# Shaping a minibinder for an HTH hxlR-type domain-containing protein

How does a small protein grip a surface that water already suits so well? This site on a bacterial HTH hxlR-type domain-containing protein is rich in arginine, lysine, asparagine and threonine. Covering such polar groups costs them their water, and a binder has to repay that cost through charge pairing, hydrogen bonds or close packing.

The target sequence: MRRYANSTSFKRSNCAVACTLDLIGDKWTLLIIRDMFFGKTRYKEFQDSEEGIPTNILTNRLRKLESAGLVAKSPYQKNPVRYEYRLTEAGRSLGPILKSIINWAGEYIPGVRRPKASQTRTTG

The starting binder, a helical design of 66 residues: MSKVKLSEKQVKDLVGDNEDEAMELEDEVLEELKRQGIEDENEADAYLYRAFTAFAVRKYLKEQAQ

Computed backbone of the complex, before any changes:
């Protein structure tokens, strides 16, 4: 439900760029989403990211992504409860944005690795 | 009084091994910050960092007592 998106309550403005940054514009959130596109689903898998996400930030950003409807959390184990985190349809729709970031960075930031444009993509 | 210092890896491992309790801790911290009027994300992250570090220390000490 997006009652604050009914144009009456925005964090900073109703600008699409600003709203998007308020959801995913920190240093970590898109890296978690990247890892989900690579098929990672479990908390410890995200903890082991190359960038070294702090564990308090990981926990908070997963909560934020779930609350925003971009990620779904479901149990896969009891005693103790363990969760899988998977992109929703809305979360998967961020794929083109991530691709655009990769393409721009590959063109303008020296030393950045670029995926080939014709490579098949993993859905996730 | 001596301080226990954990490596970043030790903190990550202790939190990851106890993710359900860590999520409950996060809920408690965020509810208290909201009552205090603290809504800034960077400030909340700093409080959560300290809370998760303390959480890991308590888990470590509990394991050493066994």
């Amino acid at each position: 439900m997006r009652r604050y998106a009914n144009s009456t309550s925005f964090k900073r403005s109703n600008c699409a760029v600003a709203c998007t940054l308020d959801l995913i514009g920190d240093k970590w959130t898109l890296l978690i989403i990247r890892d989900m596109f690579f098929g990672k689903t479990r908390y410890k898998e995200f903890q082991d990211s190359e960038e070294g996400i702090p564990t308090n930030i990981l926990t908070n950003r997963l909560r934020k992504l779930e609350s925003a409807g971009l990620v779904a959390k479901s149990p896969y184990q009891k005693n103790p409860v363990r969760y899988e985190y998977r992109l929703t349809e809305a979360g998967r729709s961020l794929g083109p944005i991530l691709k655009s970031i990769i393409n721009w960075a590959g063109e303008y930031i020296p030393g950045v690795r670029r995926p080939k444009a014709s490579q098949t993509r993993t859905t996730g | 009084m001596s301080k226990v210092k954990l490596s970043e890896k030790q903190v990550k491992d202790l939190v990851g091994d106890n993710e359900d309790e860590a999520m409950e801790l996060e809920d408690e911290v965020l509810e208290e910050l909201k009552r205090q009027g603290i809504e800034d994300e960077n400030e909340a992250d700093a409080y959560l960092y300290r809370a998760f570090t303390a959480f890991a220390v308590r888990k470590y000490l509990k394991e050493q007592a066994q």

All structures and binding outcomes here are computational estimates, and none has been measured. Each mutant carries one swap in the binder and is compared with the running best, which at first is the starting design.

## 1. D to Y at position 45

How would swapping D to Y at position 45 change the binder's engagement with the target? It weakens predicted engagement sharply.

D45, in the binder's third helix, forms a salt bridge with target R61 and a backbone hydrogen bond with target N56. With tyrosine, no reliable bound arrangement emerges. The lost charge and the added bulk may each contribute, and D45 stays.

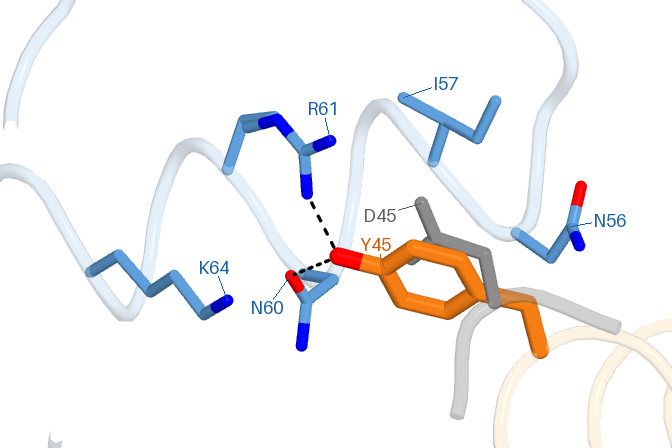
D to Y at position 45, with the old side chain in gray, the new one in orange and target N56, I57, N60, R61 and K64 in blue. The close-ups each come from a single predicted structure, whose polar contacts are dashed; the text counts only contacts that most of the models share.

## 2. L to E at position 48

Does swapping L to E at position 48 damage binding? It does, and predicted binding suffers badly.

L48, also in helix 3, rests against target N60, whereas the mutant cannot be placed on the target with confidence. Glutamate might seem suited to a basic site, but a charge is probably costly where leucine offers nonpolar packing.

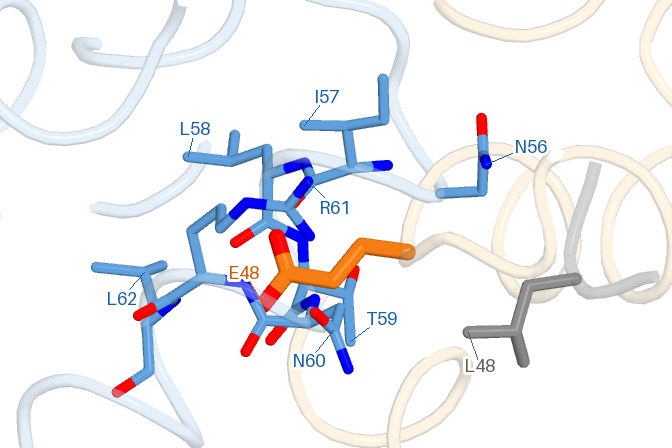
L to E at position 48, laid onto the earlier design's pose near target N56, T59, N60 and R61.

## 3. D to W at position 45

What happens to binding when the binder carries D to W at position 45? It is predicted to deteriorate severely.

The position of the binder becomes uncertain. Like tyrosine, tryptophan is large and cannot replace aspartate's salt bridge to target R61, which suggests a preference for something small, acidic or both.

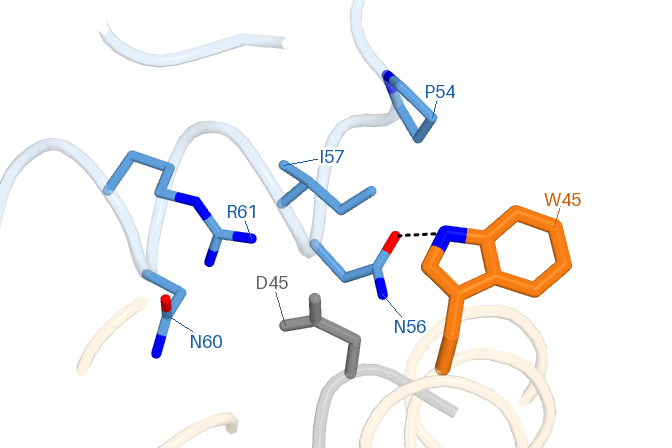
D to W at position 45, with target P54, N56, I57, N60 and R61.

## 4. L to P at position 48

How does binding shift, if at all, with L to P at position 48? The prediction shifts far downward.

No dependable complex appears. Proline removes the leucine that meets target N60, and it lacks the backbone hydrogen that a helix uses for bonding, so it may also distort helix 3.

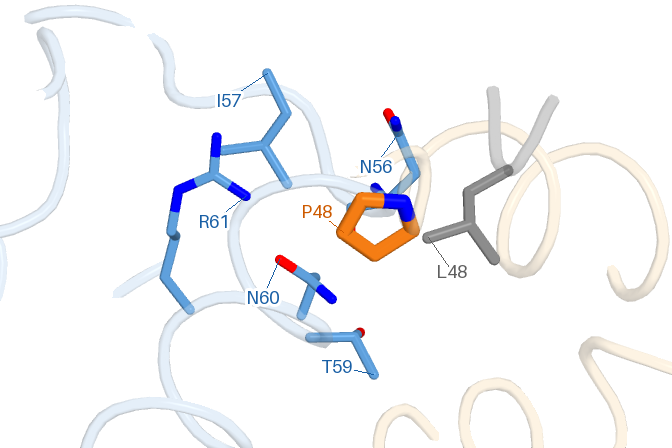
L to P at position 48, overlaid on the earlier design's pose beside target N56, T59 and N60.

## 5. K to E at position 12

Would K to E at position 12 be a step backward? Yes, computed binding worsens.

K12, in helix 1, makes a backbone hydrogen bond with target Q47, and the mutant has no clear placement. A backbone bond need not depend on the side chain, so that contact alone does not explain the loss. The reversed charge is a possible cause.

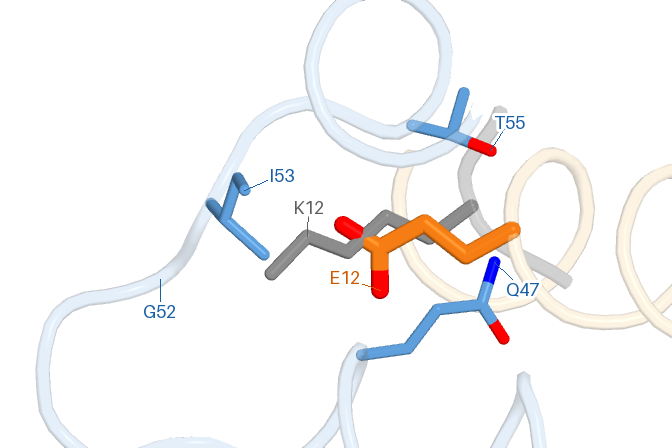
K to E at position 12, with target Q47, G52, I53 and T55.

## 6. A to I at position 44

How would A to I at position 44 alter engagement with the target? It greatly strengthens modelled engagement, and this mutant becomes the running best.

Neither alanine nor isoleucine keeps a steady contact with the target from this spot in helix 3, so direct contacts offer no explanation. The larger nonpolar side chain might improve the binder's own packing and steady its neighbor D45. I44 is carried forward.

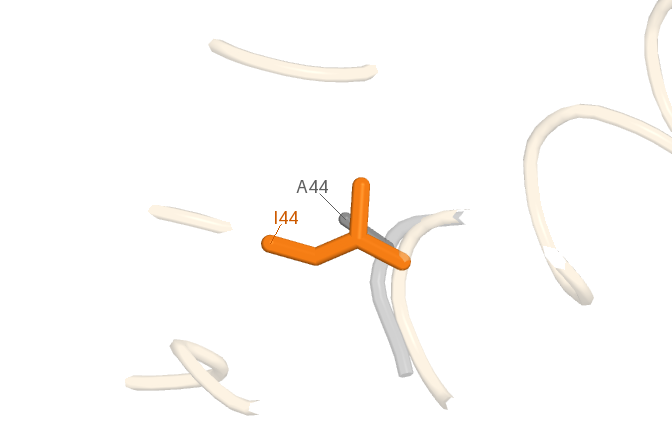
A to I at position 44, with no target residue close enough to draw.

## 7. E to Q at position 41

Does E to Q at position 41 harm binding? It does, and the predicted loss is large.

E41, in helix 3, forms salt bridges with target R61 and K64. Glutamine has nearly the same shape and still lies against R61 and hydrogen bonds to K64, while binder E19 gains a hydrogen bond to target Y85. In this design, those neutral contacts apparently cannot replace the charge pairing.

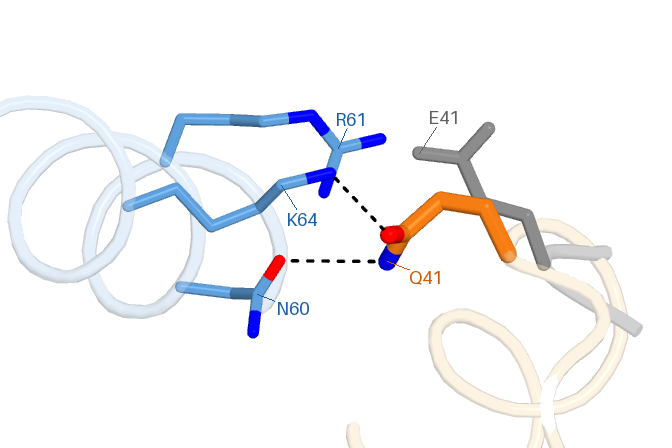
E to Q at position 41, with target N60, R61 and K64.

## 8. D to A at position 17

What becomes of binding with D to A at position 17? It is expected to deteriorate steeply.

D17, in helix 1, pairs with the positive charge of target K44, whereas alanine only grazes target R82. Elsewhere, binder E26 loses its salt bridge to target R63, and binder E19 gains a hydrogen bond to target Y85. Losing the K44 pairing is the simplest explanation, though the effects reach beyond it.

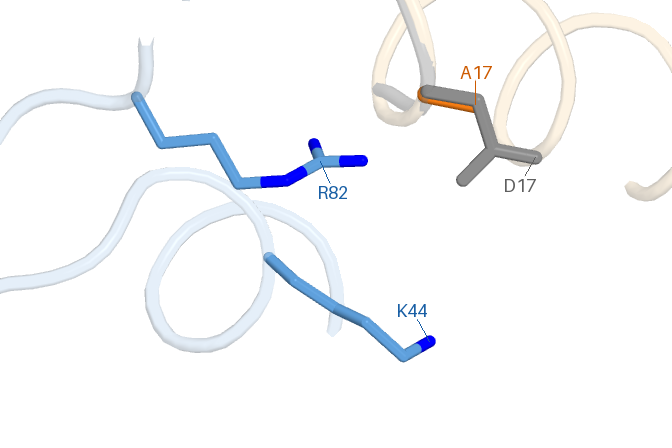
D to A at position 17, with target K44 and R82.

## 9. F to T at position 52

Which way does binding move, if at all, with F to T at position 52? It moves far downward in the prediction.

F52, in helix 3, spreads its ring across target T55, N56 and T59. Even polar residues offer carbon surfaces for packing, and threonine is probably too short to cover them. The mutant finds no convincing fit.

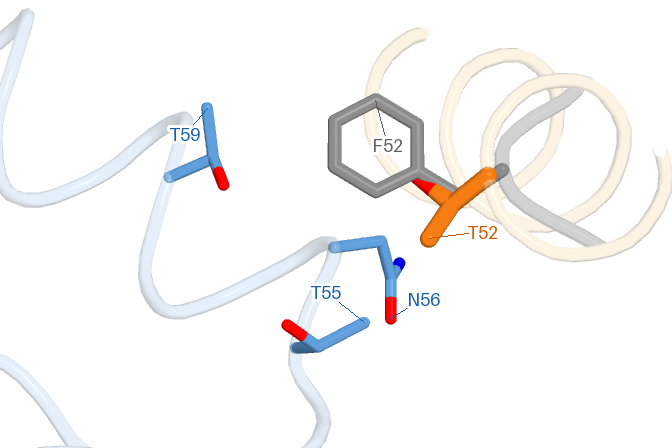
F to T at position 52, with target T55, N56 and T59.

## 10. Y to T at position 49

Would Y to T at position 49 set the binder back? Yes, predicted binding is much worse.

Y49 lies against target N56, and with threonine the bound arrangement is unresolved. The smaller side chain may lose that packing, and its branching close to the backbone may suit helix 3 less well.

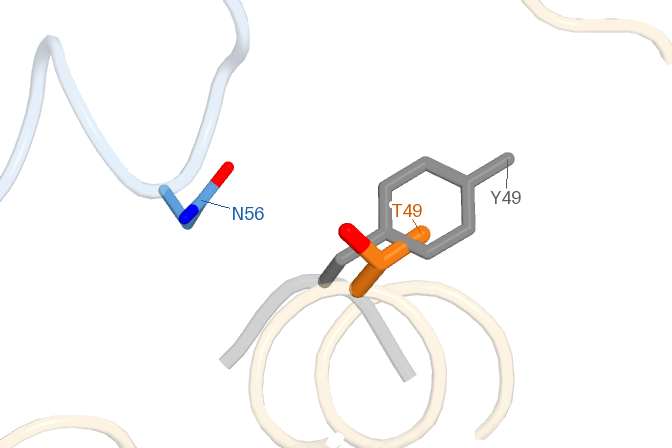
Y to T at position 49, with target N56.

## 11. E to A at position 41

How would A in place of E at position 41 affect engagement? It greatly weakens computed engagement.

Alanine has neither the charge nor the reach that glutamate uses to meet target R61 and K64, which may explain why the mutant lacks a trustworthy pose.

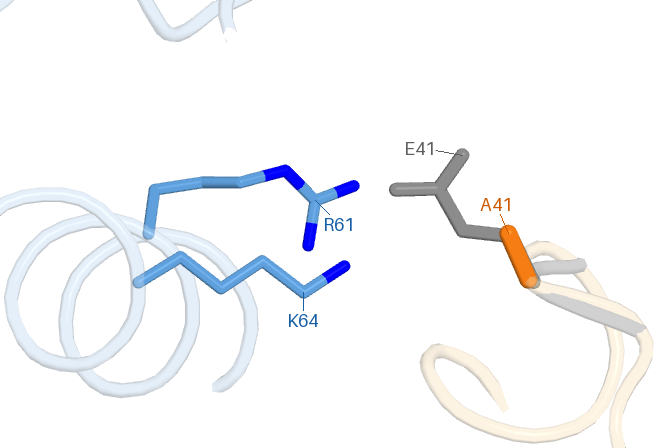
E to A at position 41, laid onto the earlier design's pose beside target R61 and K64.

## 12. F to L at position 52

Does F to L at position 52 damage binding? It does, and modelled binding suffers heavily.

Leucine is nonpolar and comfortable in a helix, yet the complex is again uncertain. Taken with the threonine mutant, this suggests that target T55, N56 and T59 favor the breadth of a flat ring.

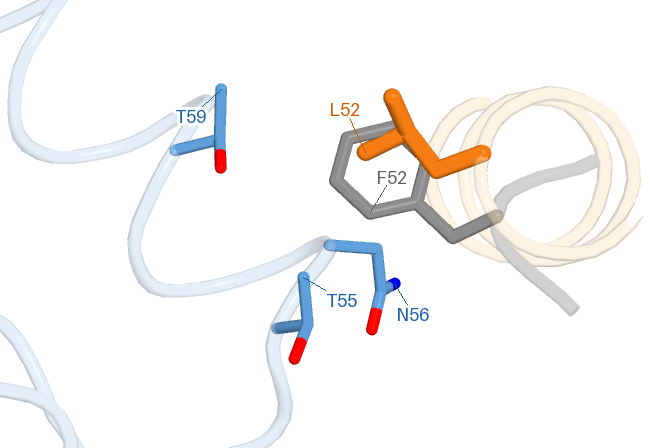
F to L at position 52, with target T55, N56 and T59.

## 13. V to A at position 15

What happens when the binder carries V to A at position 15? Binding is predicted to fall sharply.

In the running best, V15 of helix 1 nestles against target Y43 and T55. Alanine trims away valine's branches, probably leaving a gap, and the binder can no longer be placed reliably.

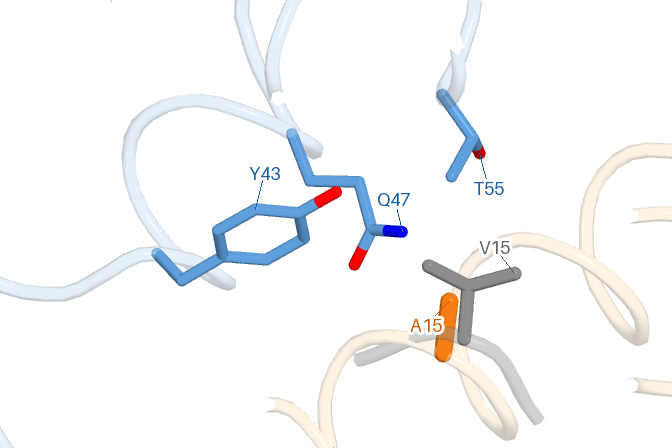
V to A at position 15, with target Y43, Q47 and T55.

## 14. E to A at position 26

How does binding shift, if at all, with E to A at position 26? The prediction shifts far upward, and A26 joins I44 in the running best.

E26, in helix 2, touches target T59 and N60, hydrogen bonds to the side chain and backbone of N60, and forms a salt bridge with target R63. Alanine merely brushes T59. However, new packing appears between binder M23 and target T59, binder E41 and target R61, and binder D45 and target I57. The smaller residue may let the surfaces settle together while sparing the cost of burying a charge. A residue rich in contacts can still be a poor bargain.

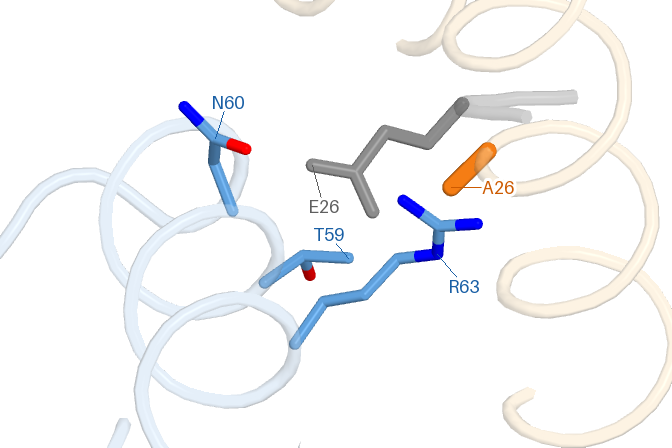
E to A at position 26, with target T59, N60 and R63.

## 15. D to S at position 45

Would D to S at position 45 be a step backward? Yes, expected binding worsens.

Serine keeps the backbone hydrogen bond with target N56 but gives up aspartate's packing against target I57, hydrogen bond to N60 and salt bridge with R61. Binder E41 gains a hydrogen bond to target N60 and loses its packing against R61. Small size alone therefore seems insufficient, and the carboxylate probably matters.

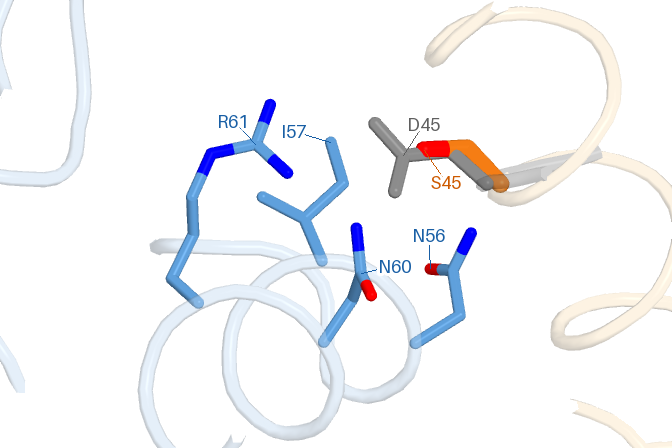
D to S at position 45, with target N56, I57, N60 and R61.

## 16. E to Y at position 41

How would E to Y at position 41 change engagement? It leaves predicted engagement about the same, so the running best keeps E41.

The salt bridges to target R61 and K64 disappear, and tyrosine lies against K64 instead. Its ring may compensate through packing that glutamine and alanine cannot supply. Those mutants still had E26, however, so the different background could also matter.

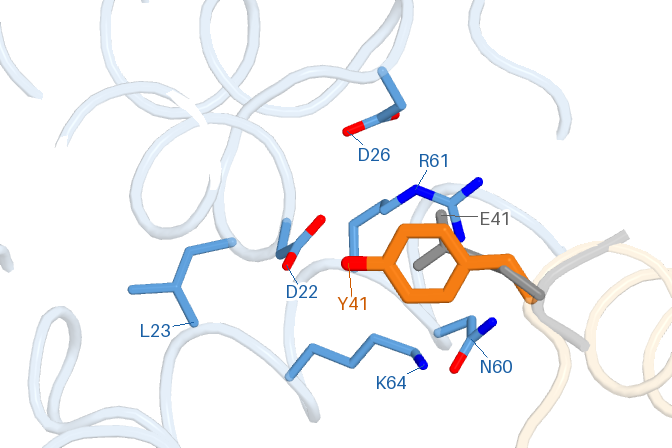
E to Y at position 41, with target D22, L23, D26, N60, R61 and K64.

## What this target wants from a binder

The best design overall carries A to I at position 44 and E to A at position 26, and it is predicted to bind far better than the start, in a confidently modelled complex.

Its sequence: MSKVKLSEKQVKDLVGDNEDEAMELADEVLEELKRQGIEDENEIDAYLYRAFTAFAVRKYLKEQAQ

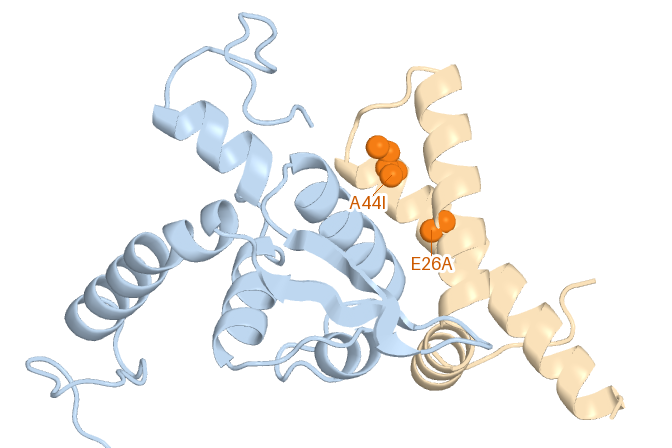
The whole final complex, with the target in pale blue, the binder in pale orange and the side chains that differ from the start as orange spheres.

The predictions favor acids placed to meet particular basic residues: binder D17 for target K44, D45 for target R61, and E41 for target R61 and K64. Position 41 also tolerates tyrosine, at least alongside A26. Packing matters too, with binder V15 against target Y43 and T55, and L48, Y49 and the ring of F52 along the target helix bearing T55, N56, T59 and N60.

They also favor a small alanine at position 26 and the larger isoleucine at position 44, although the latter has no steady target contact. They disfavor bulky rings or serine at 45, glutamate or proline at 48, glutamine or alanine at 41, charge reversal at 12, and smaller side chains at 15, 17, 49 and 52. Even on this basic surface, a negative charge is predicted to help only where it fits.